Side-chain preferences of a nanobody against PhoU

The target is PhoU, a phosphate transport system regulatory protein from Spirochaetia, and the sequence used may represent one domain of it. The nanobody's site is a largely helical surface with an adjoining loop, where a hydrophobic patch lies beside polar and charged side chains. Every structure and outcome here is computed, and none rests on a binding measurement.

Target sequence: MIQKQLDELKEHVSLMARRAEAILDMALETLEKREETLFQKTVSMDRELNAMEIQMDEKCMRLLALQEPFALDFRYIFSAIKTTRDLERIGDESKTIARWSLRLPGGQVSEDLRELASKAREALKEAAQALVNSDLDAANKVLQLELEVDAIEEKILEVSTDISLALIVRAMERIGDLSTNIAENVIFSVKAQDIRHST

Starting nanobody: QVQLVESGGGLVQAGGSLRLSCAASGFISKIIFTGWYRQAPGKQRELVAAISGFGLIEYADFVKGRFTISRGNAKNTVYLQMNSLSVEDTAVYYCATLVFDEQTLNLYSYWGQGTQVTVSS

Numbering is sequential along each chain and follows no antibody scheme. Initially, binder Phe33 lies against target Phe188, Lys191, Ala192 and Ile195. CDR2 also gathers around Phe188, while CDR3 reaches target Asn140, Leu143, Gln144 and Leu147. Each variant is made from the running best and compared with it.

Changing leucine 105 to glycine in CDR3 is predicted to stabilize the complex. Packing against target Gln144 is lost, but backbone hydrogen bonds to Asn140 and Gln144 survive. Binder Phe54 now reaches target Lys82, and binder Phe100 reaches Leu147, so the benefit may come from a resettled interface. The substitution is carried forward.

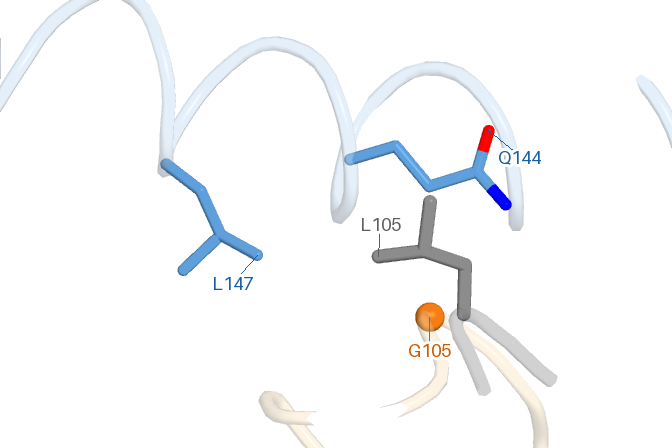
Leucine 105 to glycine, with the old side chain gray, the new residue orange, and target Gln144 and Leu147 blue. Here and below, any dashes link polar atoms that lie close in one sampled model; the text goes by what most predictions agree on, which may be fewer bonds.

The variant combining isoleucine 32 to leucine, tyrosine 59 to lysine and phenylalanine 100 to tyrosine is far inferior by the score. It has no reliable pose. In the running best, Ile32 in CDR1 meets target Glu184 and Ile187, Phe100 meets Leu143, Gln144 and Leu147, and Tyr59 has no stable contact. Either packing site may be sensitive to shape.

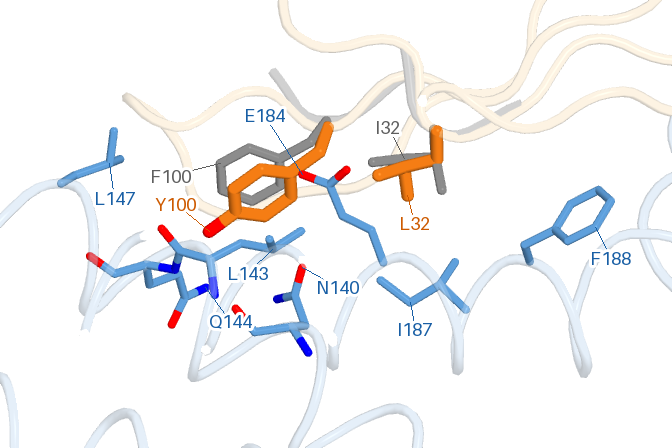
Phenylalanine 100 to tyrosine and isoleucine 32 to leucine, overlaid on the earlier pose near target Leu143, Gln144, Glu184 and Ile187.

With phenylalanine 54 to methionine and phenylalanine 100 to isoleucine, the nanobody is predicted to bind much more weakly. Two rings disappear, one beside target Lys82, Asn181 and Glu184 and one on the helix bearing Leu143. The binder cannot be placed confidently, and the two losses cannot be separated.

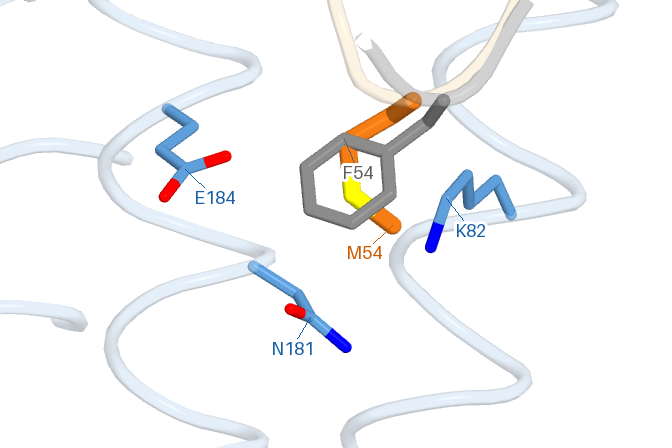
Phenylalanine 54 to methionine, overlaid on the earlier pose near target Lys82, Asn181 and Glu184.

Phenylalanine 54 to glutamine, together with tyrosine 108 to valine, is predicted to stabilize the complex greatly. Where the CDR2 ring only packed, Gln54 hydrogen-bonds to target Asn181 and Glu184 and adds a backbone hydrogen bond to Lys82. An amide, both donor and acceptor, plausibly suits this polar patch better. Position 108 has no stable contact in either form, though it could contribute indirectly. Both substitutions are kept.

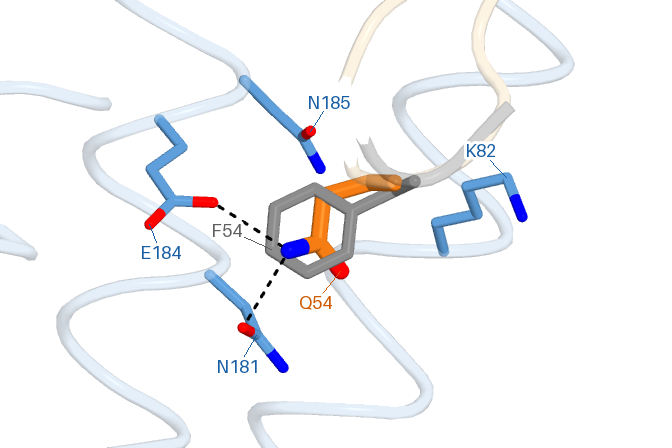
Phenylalanine 54 to glutamine among target Lys82, Asn181, Glu184 and Asn185.

Much weaker binding is predicted for phenylalanine 33 to serine, glutamate 58 to alanine and glycine 105 to asparagine. No dependable pose emerges. Serine is probably too small to cover the hydrophobic patch, and alanine cannot reproduce the hydrogen bond from Glu58 to target Gln193, although no single cause is isolated.

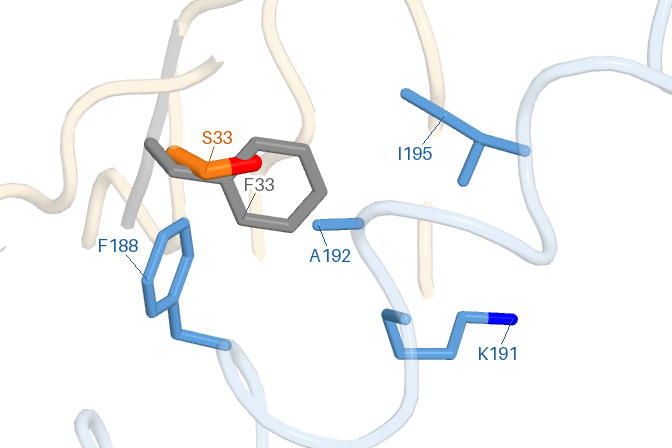
Phenylalanine 33 to serine, overlaid on the earlier pose near target Phe188, Lys191, Ala192 and Ile195.

Serine 29 to proline, glycine 55 to aspartate and glycine 105 to proline leave the score essentially unchanged. Positions 29 and 55 remain without lasting contacts. Pro105, which lacks a backbone NH, loses the bond to target Asn140 but packs against Gln144, while binder Asn106 bonds to Asn140, perhaps in compensation. The running best stands.

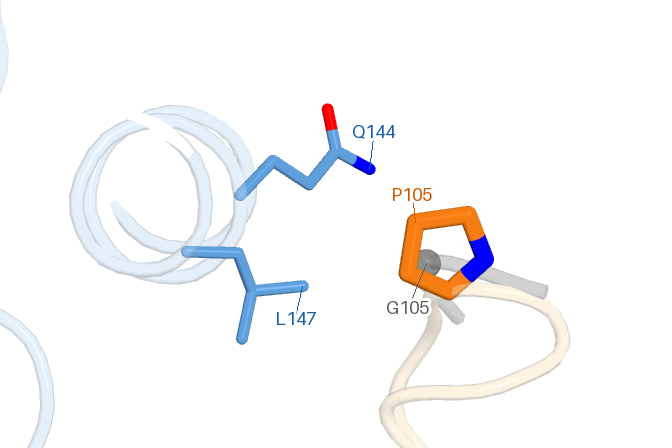
Glycine 105 to proline beside target Gln144 and Leu147.

Pairing serine 52 to isoleucine with leucine 98 to isoleucine is predicted to destabilize the complex severely. Ser52 had rested against target Phe188, and Leu98 against Lys191. Branching close to the backbone may fit poorly at either site, but the pose is too uncertain to tell.

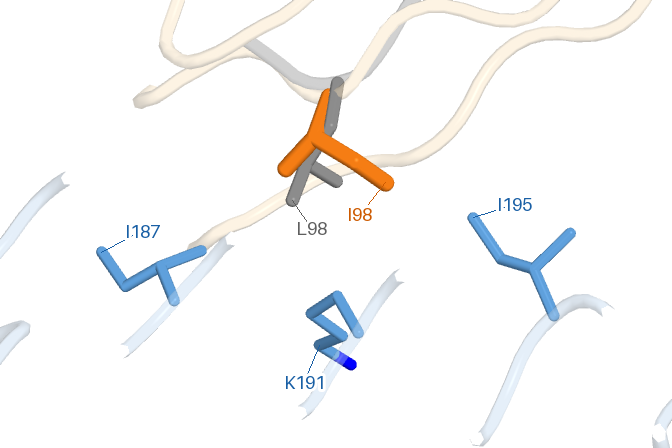
Leucine 98 to isoleucine near target Ile187, Lys191 and Ile195.

Serine 52 to phenylalanine with glycine 105 to alanine is far inferior by the score. Again there is no trustworthy pose. Because position 105 accommodates both leucine and proline, crowding between the new ring and target Phe188 is the likelier cause.

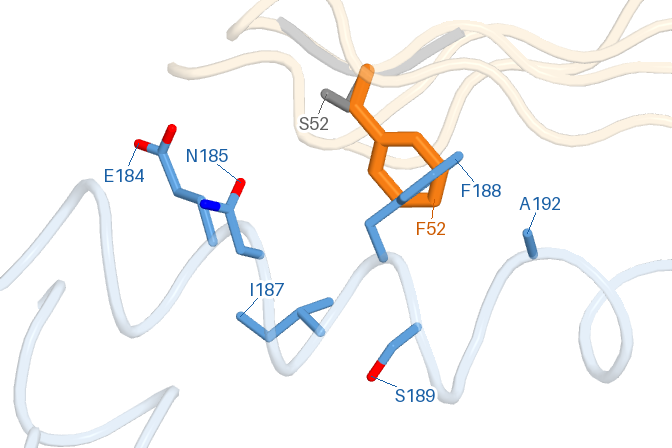
Serine 52 to phenylalanine, overlaid on the earlier pose near target Glu184, Asn185 and Phe188.

A variant carrying glutamine 54 to lysine and phenylalanine 100 to histidine is predicted to bind far more weakly. Lys54 forms a salt bridge with target Glu184 but loses the backbone bond to Lys82. His100 hydrogen-bonds to target Gln144 but leaves Leu147, and binder Gly105 loses its bond to Gln144. The new polar contacts apparently do not repay these losses.

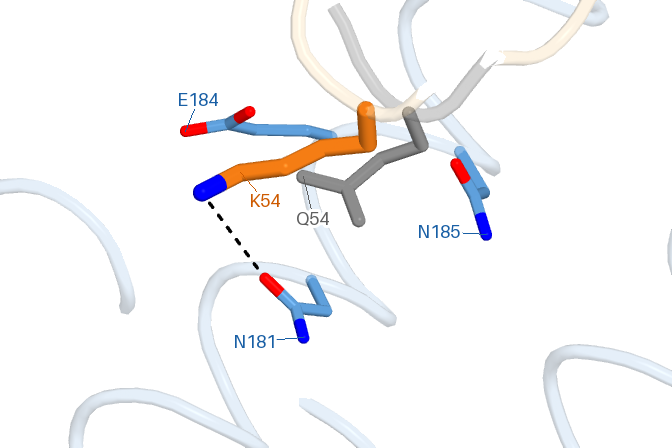
Glutamine 54 to lysine beside target Asn181, Glu184 and Asn185.

Together, glutamine 54 to arginine, glutamate 58 to isoleucine and glycine 105 to lysine are predicted to destabilize the complex greatly. The nanobody docks differently: Arg54 pairs with target Glu53 and Asp57 near the like-charged Arg85, Ile58 meets target Met61 and Arg62, and Lys105 lies on Phe188. This suggests that the replaced CDR2 side chains help set the original orientation.

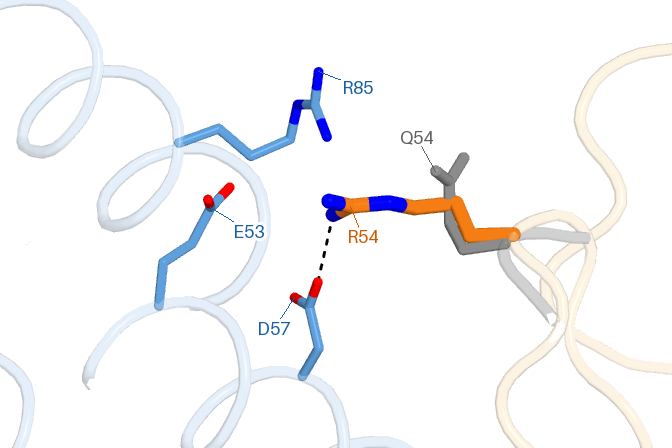
Glutamine 54 to arginine near target Glu53, Asp57 and Arg85, with the old binder overlaid on the new pose.

Substituting phenylalanine 33 to isoleucine and phenylalanine 100 to arginine gives a variant far inferior by the score. Ile33 keeps target Phe188 and Lys191 but no longer reaches Ala192 or Ile195. Arg100 gains a salt bridge to target Glu146 while giving up packing on Gln144 and Leu147, and binder Gln54 loses its bond to Glu184. Reduced nonpolar coverage probably outweighs the added charge pair.

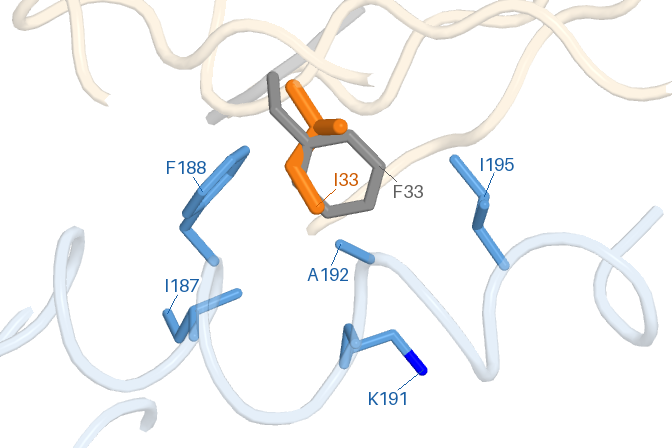
Phenylalanine 33 to isoleucine near target Phe188, Lys191, Ala192 and Ile195.

For isoleucine 32 to threonine, leucine 56 to lysine and leucine 98 to asparagine, the prediction is much weaker binding. Three hydrophobic contact residues become polar, and no reliable pose is found. Leu56 had nestled among target Phe78, Ser79, Lys82, Asn185 and Phe188, where lysine might bury a charge beside another positive group.

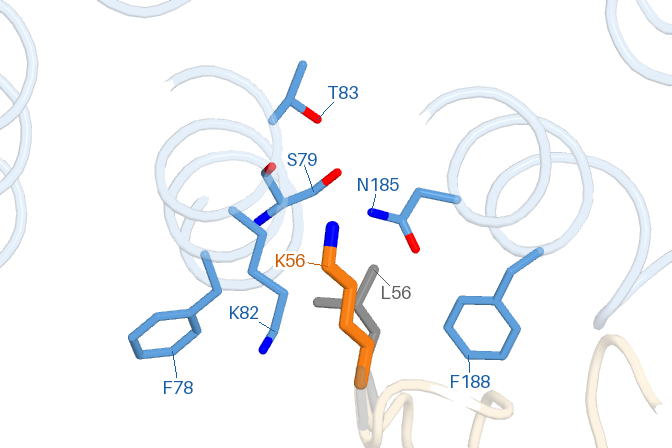
Leucine 56 to lysine, overlaid on the earlier pose near target Phe78, Lys82 and Phe188.

Leucine 56 to isoleucine with glycine 105 to lysine is predicted to bind about as tightly as the running best. Ile56 loses target Phe78 but retains its other neighbours. Lys105 trades the backbone bond to target Asn140 for packing on Gln144 and Leu147. These modest changes may offset one another, and neither is kept.

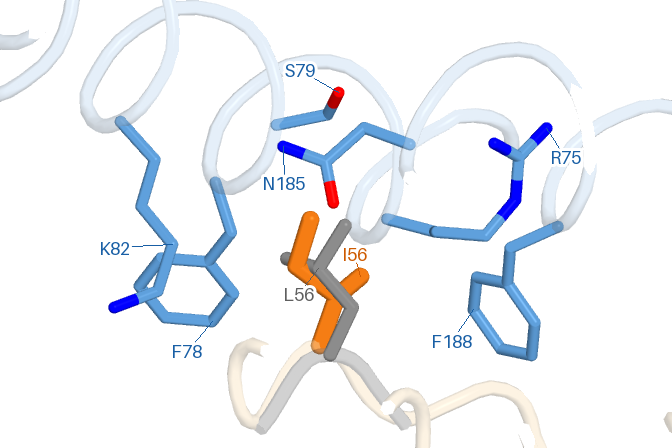
Leucine 56 to isoleucine among target Phe78, Ser79, Lys82, Asn185 and Phe188.

Glycine 53 to arginine, glycine 105 to leucine and serine 109 to aspartate yield a variant predicted to bind more tightly. Arg53 in CDR2 adds a salt bridge to target Glu184, Leu105 regains its packing on Gln144, and position 109 exchanges a hydrogen bond to target Ser198 for contact with Ile195. Since glycine earlier outranked leucine at 105, the salt bridge is a plausible contributor, though it is not tested alone. All three are carried forward.

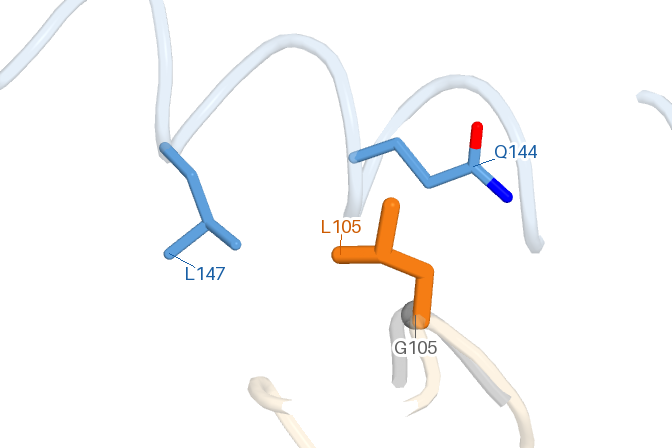
Glycine 105 to leucine beside target Gln144 and Leu147.

Asparagine 106 to serine makes no appreciable difference to the score. Either CDR3 side chain only grazes target Asn140, consistent with a peripheral role, and asparagine stays.

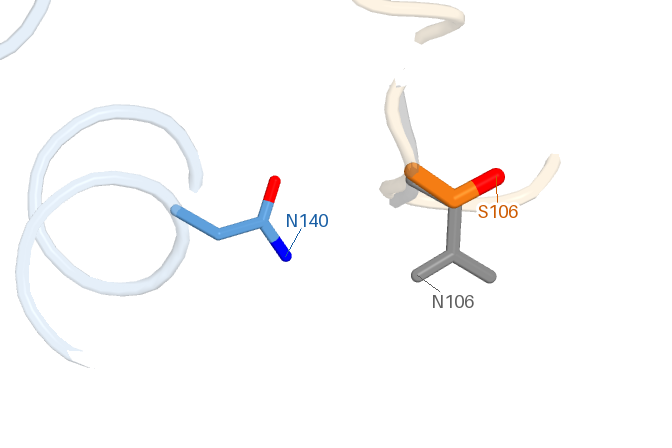
Asparagine 106 to serine near target Asn140.

The combination of lysine 30 to glutamate, serine 52 to aspartate and glutamate 102 to leucine is predicted to destabilize the complex. Asp52 and Leu102 preserve contact with target Phe188 and Leu147, respectively, but Glu30 puts a negative charge near target Glu184. Binder Gln54 loses its bond to Glu184 and shifts to the backbone of Asn181. Repulsion may be disturbing this network, and the variant is set aside.

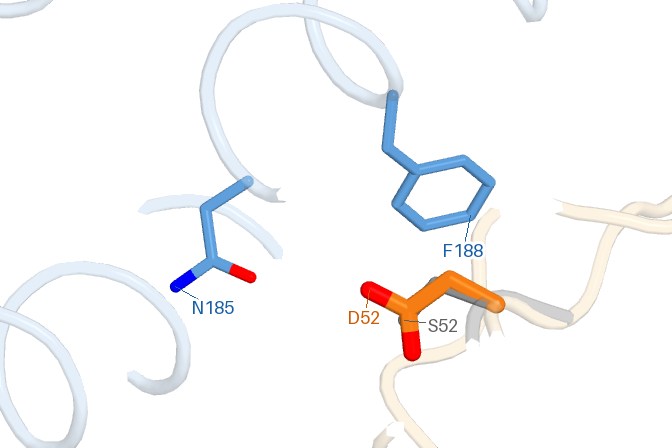
Serine 52 to aspartate beside target Asn185 and Phe188.

The best design overall differs from the start by Arg53, Gln54, Val108 and Asp109. It is far superior to the start by the score, and its interface is modelled with confidence.

Final nanobody: QVQLVESGGGLVQAGGSLRLSCAASGFISKIIFTGWYRQAPGKQRELVAAISRQGLIEYADFVKGRFTISRGNAKNTVYLQMNSLSVEDTAVYYCATLVFDEQTLNLVDYWGQGTQVTVSS

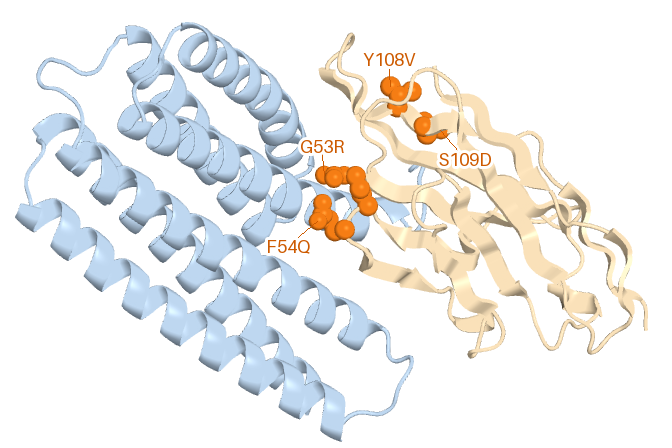
The final complex, with the target pale blue, the binder pale orange and side chains that differ from the start as orange spheres.

The predictions favor a binder that covers the hydrophobic patch around target Phe188 with an aromatic Phe33, an aliphatic residue at 56 and a small Ser52, supported by Ile32, Leu98 and a Glu58 that pairs with target Arg75. At the polar patch of target Asn181 and Glu184, they favor a neutral amide at binder position 54 with a positive charge next to it at 53. In CDR3, they favor Phe100 against target Leu143 and Leu147, whereas position 105 bonds through its backbone and accepts several side chains. The changes to avoid, inferred from combined substitutions, are loss of the phenylalanines at 33 and 100, bulk at 52, a positive charge at 54, polar replacements at 32, 56 and 98, and negative charge near target Glu184.